# Side-chain replacements in a minibinder against KdgR

An arginine at the end of an exposed β-strand marks this site on KdgR, a transcriptional regulator from Planctomycetaceae. The strand's other end adjoins an acidic loop, and a second loop lies nearby. All structures and binding effects reported here were computed, not measured.

Target sequence: MASTTNKTASKSAGGNDARSYSVPAVDKALDVLELLGDAPRGMSLTGIADALGRTKQELFRVLVCLHERGYLVRDEGQFYHLSTKLFEIGSRHPSTQTLVARAMPHMERLTGQLGESCHLTMVVQKRMLVVARIEADSDVVLTVRVGASFPLHTRTSGLVGLAYQSDHRRQEYWNQTDETPETIAACEERLASIREQGHAVADSATVIGARDCATPILGSGSSLLGVLCVSYVQRVGDPVERPDIIEAVVESARAISAEYGPVPAGDEADLVIHD

Starting 65-residue binder: MKLSYGMILRVRYYLSKDDPSKYITVTLEKDGDDLIVRYRASDGSKPSEEEIERAIEYALSFVNR

Folding the sequences together gives this model.
């Protein structure tokens, strides 16, 4: 009995030894929808089956159901794409709808003022979700796809989001990662600095010569409503700090916060009463 | 390629320093494990294979490798 017992122990490390309420057809449908969310070109039945490690036979009835219910469309090449159905459902999320509506005019002004793209994110569970963007009209544009989701500690906007979580939620977040204690400690120092100065600036992990500036949008009691981020190109000869960008981003976030001003403690309390 | 999921890079590559109306727009986006590269000439023409290669190389020079 070589490594099979070892295999069982390592495979259950994900905490799956508790009861499961699996509904296989629902799991398959959700897997298909999430897979297609990351595939802007769409996918064939064969491609979906291969990506999910399933047979075409297992997935055929699921795809038919999703298509009949309007969640998928199929093009002439037999590729499946997401329809607008999930957007229709998701756009009705009350707190997201409110934040986006309040933020958009300020975001448009910000991008117009700076000539740089900006985006708006929210912390959802343990991830950063992009809920809005404004793309600059310039020769080099770095932006993000609305609906994109990232682990909090991997992007500048996510670090701001993490910095404004409670000590308990940050500990819970780190516990589900595989980061070393040294990495966690260094990140926590950065998070403390972010809280102290009210913004974060970092080199882009993805684009050479680009930087991100992110700041929280705060409600009453310093609750985090979202994070506003500008991605910009750092040119040769530019100062390391860009106070003009920092000031514009922080002022815009404050203006968005002011759209909530008439409602005391208006984040979760309003959601309970009015959302 | 090191362009992260969800990030979109759009770059204009000018074909002539004397004519700013002629450029190739290159868009880089991650699709699963693949990097999707799209391009389009500003005037709708079909650029030469060499021009396309230079435009794509230029756009790729902006991403962390």

In the starting model, the binder's first strand paired with the target strand from Asp139 to Arg145, and its C-terminus lay along the target's Thr206–Ile208 loop. Each candidate was compared with the parent sequence, the best design up to that point.

## Asp31 to Phe

Asp31, in the binder's second strand, touched target Pro40 and formed a salt bridge with target Arg41. The replacement appeared to raise predicted affinity and was carried forward.

Phe31 gave up the salt bridge but rested against target Pro40 and Arg145, and the backbone of binder Lys30 gained a hydrogen bond to that arginine. A flat ring probably suited the nonpolar surfaces of both target residues.

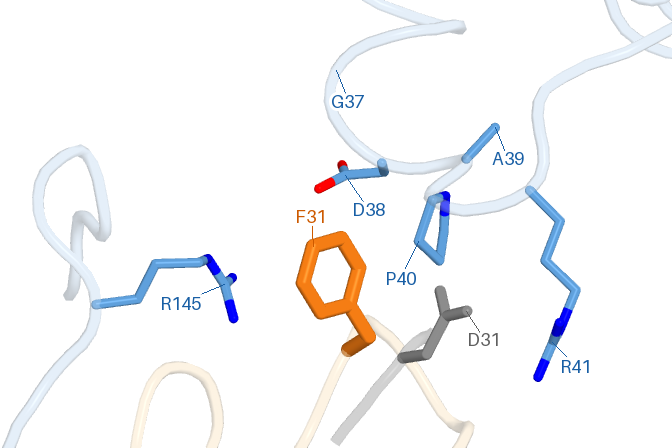
Asp31 to Phe near target Pro40, Arg41 and Arg145, with the old side chain gray, the new one orange and target residues blue. Only one of the repeated predictions is pictured each time, with dashes for its possible hydrogen bonds; some don't hold up in repeat predictions, and the text doesn't count them.

## Tyr5 to Asp, Arg10 to Leu, Val11 to Ala, Arg12 to Ala

Binder Tyr5 hydrogen-bonded to target Arg145, and Val11 grazed the target strand. Binder Arg10 formed a salt bridge with target Glu135, as Arg12 did with Asp137 and Asp139. Predicted binding was judged far worse, and the parent sequence was kept.

Asp5 gained a salt bridge to target Arg145, but those to the acidic loop vanished, along with C-terminal hydrogen bonds. Removing both arginines was the likeliest cause, though it was not isolated.

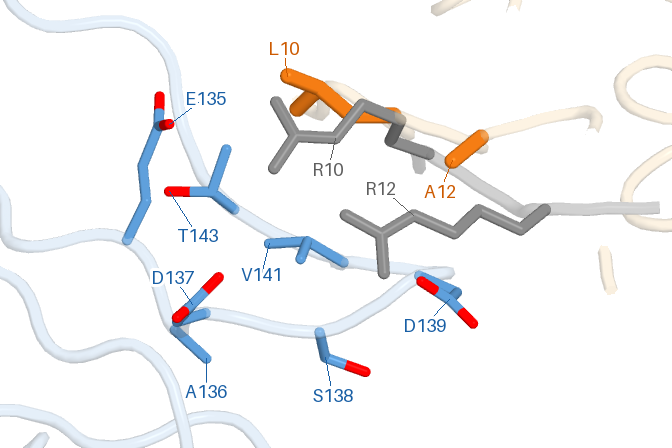
Arg10 to Leu and Arg12 to Ala beside target Glu135, Asp137 and Asp139.

## Leu3 to Val, Tyr5 to Phe, Phe31 to Val, Phe62 to Arg

Binder Leu3 brushed target Thr206, Tyr5 and Phe31 both engaged target Arg145, and Phe62, in the binder's helix, lay against target Val140. The modelled interface was likely weaker than that of the parent sequence, which was retained.

Phe5 lacked the hydrogen-bonding hydroxyl, Val31 made no consistent contact, and Arg62 no longer packed against target Val140. Any of these losses could have contributed.

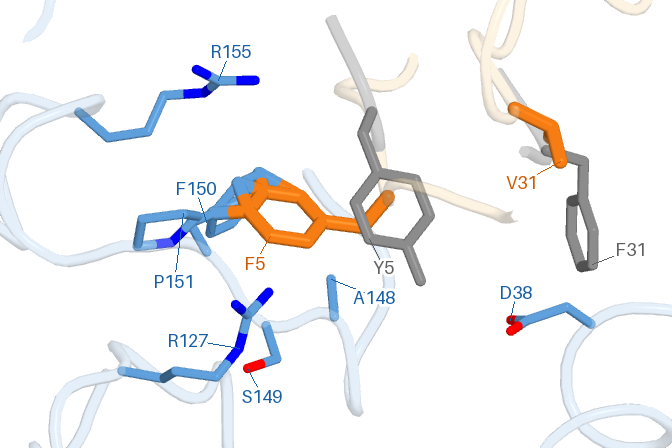
Tyr5 to Phe and Phe31 to Val, with target Asp38, Ala148 and Arg155.

## Leu3 to His, Leu9 to Gly, Phe31 to Tyr, Phe62 to Leu

Binder Leu3 and Leu9 touched the target only lightly, whereas Phe31 covered target Pro40 and Arg145, and Phe62 met target Val140. Predicted recognition was far poorer in this candidate, and it was dropped.

No reliable binding arrangement emerged, so contacts could not explain the result. Glycine may have destabilized the pairing strand.

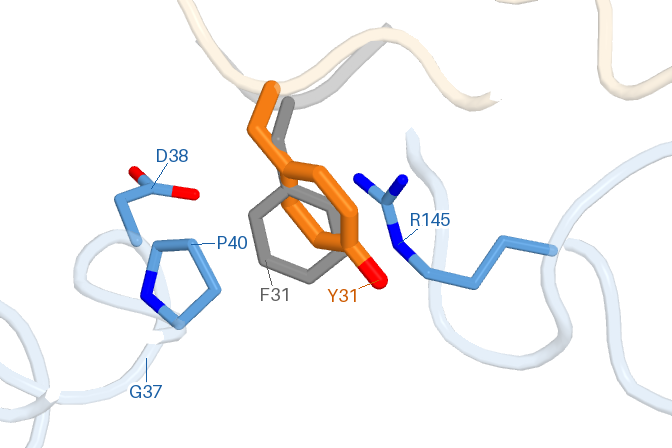
Phe31 to Tyr, overlaid on the parent's pose, near target Pro40 and Arg145.

## Lys2 to Leu, Ile8 to Ser

Binder Lys2 barely reached target Thr206, while Ile8 packed across target Thr143, Val144 and Arg145. Computed affinity worsened, and neither replacement was kept.

Ser8 preserved the backbone pairing and hydrogen-bonded to target Thr143, but the packing disappeared, as did the contacts of binder Asn64. A small polar group was probably a poor substitute for a branched, strand-favoring side chain.

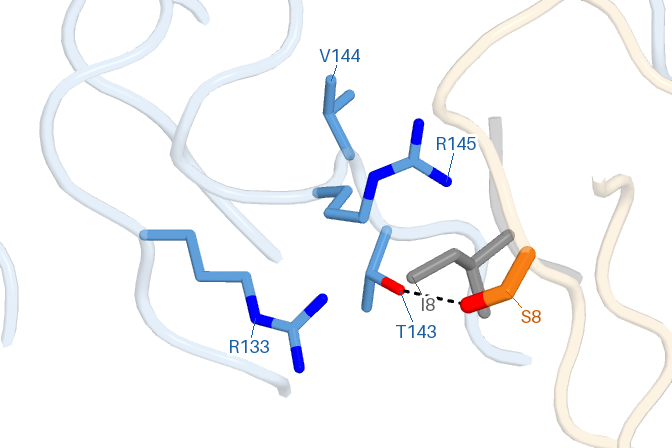
Ile8 to Ser opposite target Thr143, Val144 and Arg145.

## Gly6 to Gln, Phe31 to Ile

Binder Gly6 paired with the backbone of target Arg145, whose side chain lay against binder Phe31. The replacements seemed to lower predicted affinity and were discarded.

Gln6 added packing on target Arg145 and Ala148, but Ile31 reached only Pro40. Backbone hydrogen bonds from binder Tyr5 and Lys30 were lost. Crowding at position 6 or removal of the ring could have been responsible.

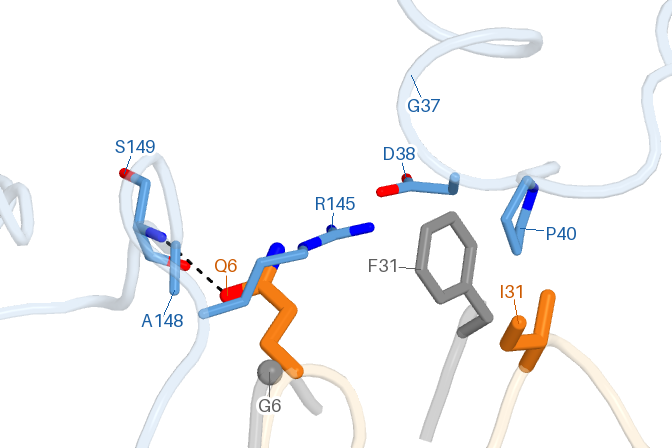
Gly6 to Gln and Phe31 to Ile around target Pro40, Arg145 and Ala148.

## Arg12 to Leu, Val63 to Ile

Binder Arg12 bridged target Asp137 and Asp139, and Val63 skimmed target Thr206 and Ile208. Against the parent sequence, modelled binding was judged far worse, and the candidate was rejected.

It could not be placed on the target with confidence. Since Val63 to Ile was conservative, the lost charge at position 12 was the more plausible cause.

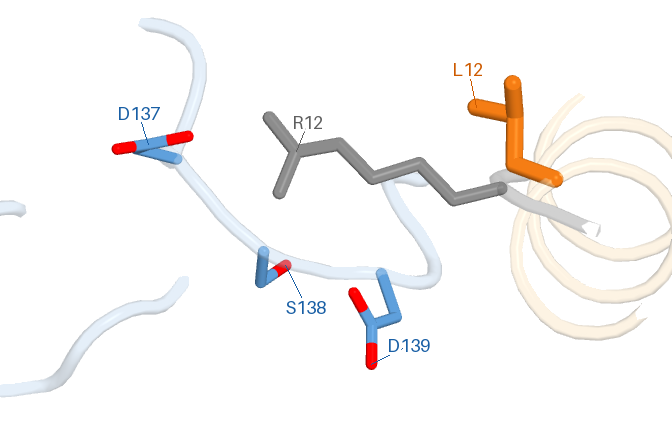
Arg12 to Leu, overlaid on the parent's pose, beside target Asp137 and Asp139.

## Leu9 to Trp

Leu9, in the binder's pairing strand, made slight contact with target Val140, Val141 and Val207. The predicted interface was likely inferior with tryptophan, so leucine stayed.

Trp9 packed against target Val140, Val141 and Leu142, but binder Phe62 and Asn64 lost their hydrogen bonds to the target's Ala205–Ile208 backbone. The bulky ring apparently gained local contact by displacing the C-terminus.

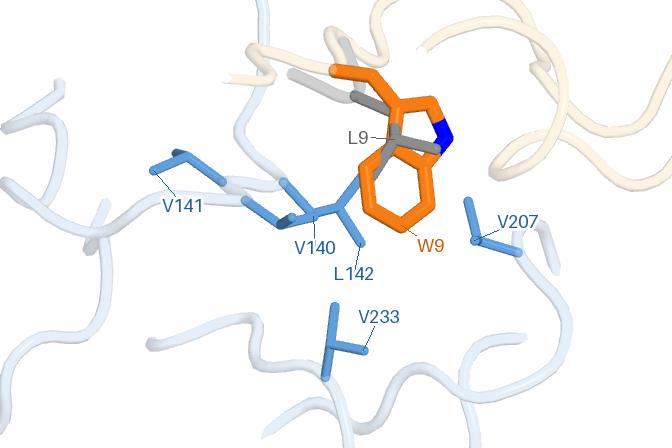
Leu9 to Trp among target Val140, Val141, Leu142 and Val207.

## Tyr5 to Asp, Asn64 to Lys

Binder Tyr5 hydrogen-bonded to target Arg145 and touched Ala148, while binder Asn64 bonded to the backbone of target Ala205 and Thr206. Predicted recognition was better, and this candidate became the parent sequence.

Asp5 formed a salt bridge with target Arg145, despite lying near the like-charged Asp38. Lys64 hydrogen-bonded to the backbone of target Ser204 and stretched along Thr206, Val207 and Ile208. Either the charge pair or the longer chain could have helped. The result also suggested that Asp5 had not driven the earlier loss when it accompanied removal of the arginines.

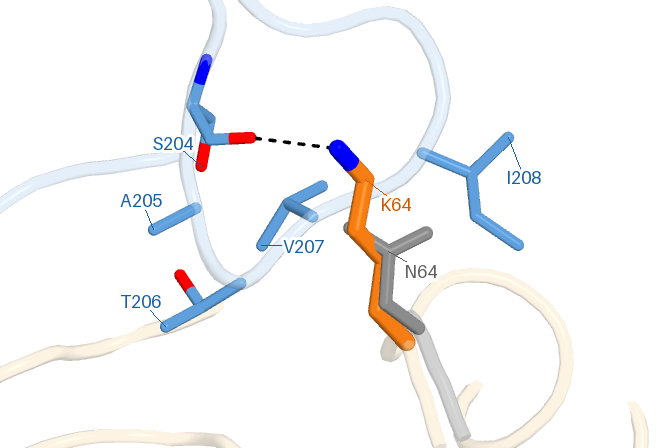
Asn64 to Lys along target Ser204 to Ile208.

## Met7 to Glu

Binder Met7 lay against target Leu142, Arg155 and Thr206. Computed affinity was about maintained, and the parent sequence stood.

Glu7 hydrogen-bonded to target Thr206 but lost the other two contacts. At this partly polar spot, the new bond may have offset the reduced packing.

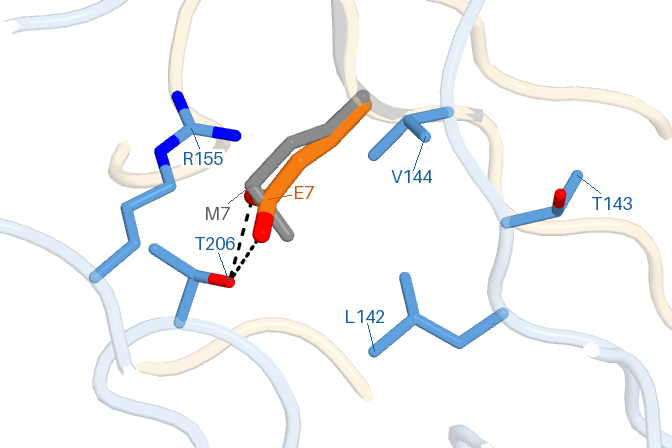
Met7 to Glu near target Leu142, Arg155 and Thr206.

## Arg10 to Tyr

Binder Arg10 formed a salt bridge with target Glu135 and hydrogen bonds to the backbone of Ala136 and Ser138. Tyrosine appeared to leave predicted affinity lower and was not adopted.

Tyr10 hydrogen-bonded to target Glu135 and added packing on Thr143, but lost the salt bridge and both bonds to the loop backbone. A neutral hydroxyl probably could not match a charged group with several hydrogen-bond donors.

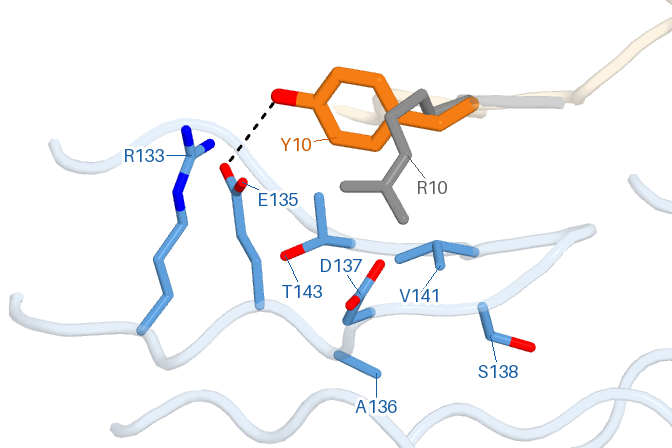
Arg10 to Tyr beside target Glu135, Ala136, Ser138 and Thr143.

## Gly6 to Asp, Arg12 to His, Phe62 to Tyr, Lys64 to Tyr

Binder Gly6 paired with target Arg145, Arg12 held the two loop aspartates, and Phe62 and Lys64 bonded to the target's Ser204–Ile208 backbone. Predicted binding was judged far worse, leaving the parent sequence unchanged.

Asp6 gained a salt bridge to target Arg155, but binder Asp5 lost its own, as did position 12. Tyr62 lost its backbone bond, and Tyr64 made no stable contact. Several anchors had weakened together, so no single replacement could be blamed.

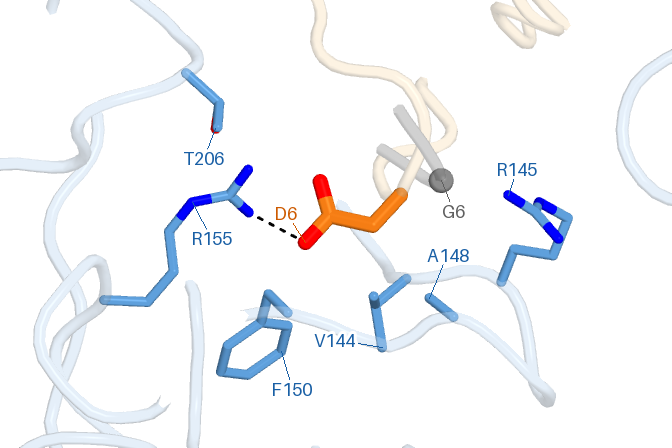
Gly6 to Asp near target Val144, Arg145, Ala148 and Arg155.

## Ser4 to Leu, Phe31 to Pro, Asp33 to Glu, Ser48 to Thr

Of these binder residues, only Phe31 made substantial contact, with target Gly37, Asp38, Pro40 and Arg145. The computed interface was likely far weaker, and the candidate was set aside.

The model gave no dependable placement. Proline, which lacks a backbone NH, may have distorted the second strand as well as removing the ring.

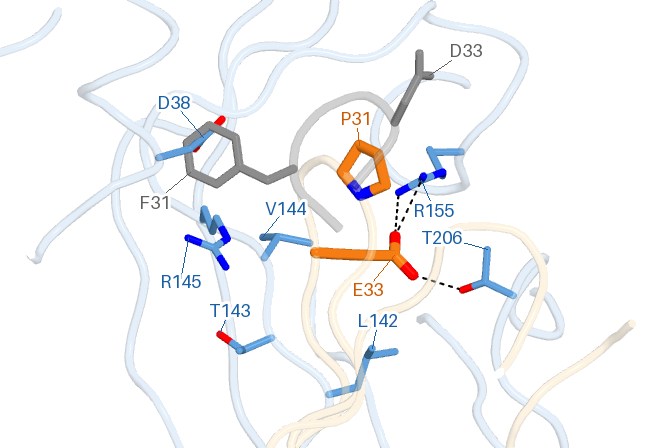
Phe31 to Pro and Asp33 to Glu, with target Asp38, Arg145 and Arg155.

## Glu29 to Gln, Ser61 to Ala

Binder Glu29 formed a salt bridge with target Arg145, and Ser61 grazed target Ile208. Modelled recognition was poorer, so both original residues remained.

Ala61 touched the target as lightly as serine had. Gln29 scarcely reached target Arg145, and the backbone bond from binder Lys30 disappeared, suggesting that the negative charge helped position the arginine.

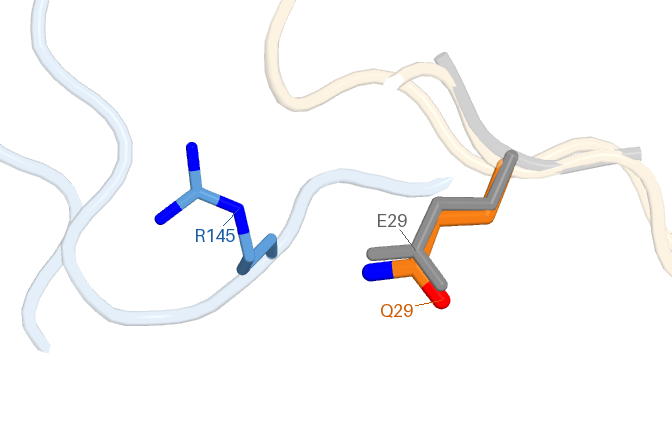
Glu29 to Gln beside target Arg145.

## Met7 to Glu, Lys30 to Gln, Ser61 to Leu, Val63 to Leu

Binder Met7 touched target Leu142, Arg155 and Thr206, and Lys30 bonded through its backbone to target Arg145. Binder Ser61 and Val63 brushed target Ile208. Predicted affinity improved, and all four replacements entered the parent sequence.

Glu7 hydrogen-bonded to target Thr206 and touched Leu142, Gln30 kept the backbone bond, and both new leucines remained peripheral. Binder Leu9 gained packing on target Val207. Because Glu7 alone had been neutral, the other replacements probably contributed, but the contacts did not clearly explain the gain.

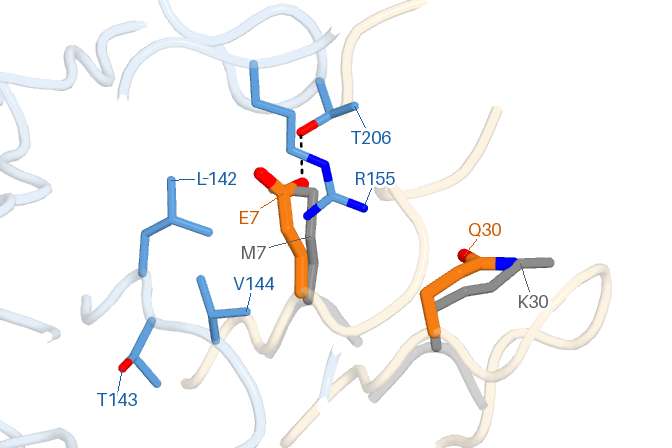
Met7 to Glu and Lys30 to Gln, with target Leu142, Arg145 and Thr206.

## Leu9 to Phe, Val11 to Met, Tyr14 to Trp, Glu29 to Asn

Binder Leu9 packed against target Val207, Val11 grazed Val140, Tyr14 hydrogen-bonded to Asp139, and Glu29 paired with Arg145. Together the replacements seemed to reduce predicted affinity, and none was kept.

Phe9 and Met11 gained contact with target Val140, while binder Phe62 lost it. Trp14 dropped the hydrogen bond, and Asn29 exchanged a salt bridge for a hydrogen bond. The extra bulk apparently did not compensate for weaker polar interactions.

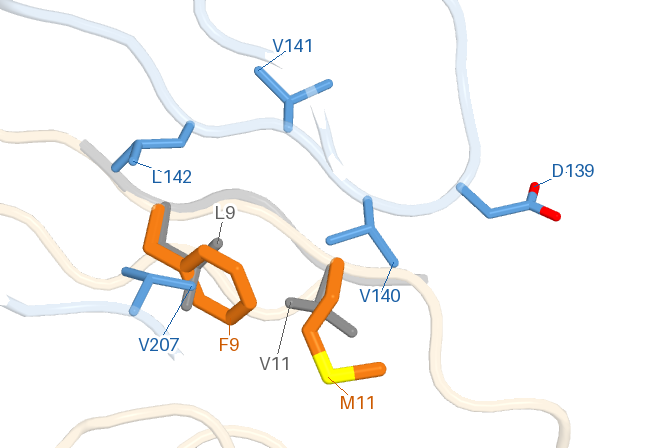
Leu9 to Phe and Val11 to Met near target Val140 and Val207.

## The resulting design

The best design carried Asp5, Glu7, Gln30, Phe31, Leu61, Leu63 and Lys64. Its interface was modelled with confidence, and its predicted binding was far better than that of the starting binder.

Final sequence: MKLSDGEILRVRYYLSKDDPSKYITVTLEQFGDDLIVRYRASDGSKPSEEEIERAIEYALLFLKR

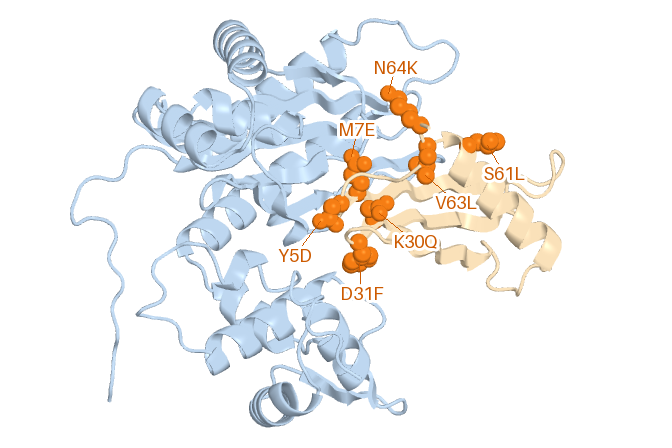
The final complex, with the target pale blue, the binder pale orange and side chains differing from the start as orange spheres.

## What the predictions favored

The predictions favored a binder strand paired with the target through positions 6, 8, 10 and 12, with complementary charge at each end. Binder Arg10 and Arg12 served the target's acidic loop, supported by Tyr14, and every candidate that replaced either arginine fared worse. Around target Arg145, the preferred binder residues were acidic at 5 and 29, glycine at 6, isoleucine at 8 and phenylalanine at 31. Position 7 accepted methionine or glutamate.

A further anchor came from binder Phe62 and Lys64 along the target's Ser204–Ile208 loop, with a medium-sized leucine at 9 leaving room for it. The predictions disfavored tryptophan at 9 and, with less certainty because the replacements came in groups, neutral residues at 29, small side chains at 8 or 31, and new glycines or prolines within the strands. Added packing did not pay when it cost salt bridges or backbone hydrogen bonds.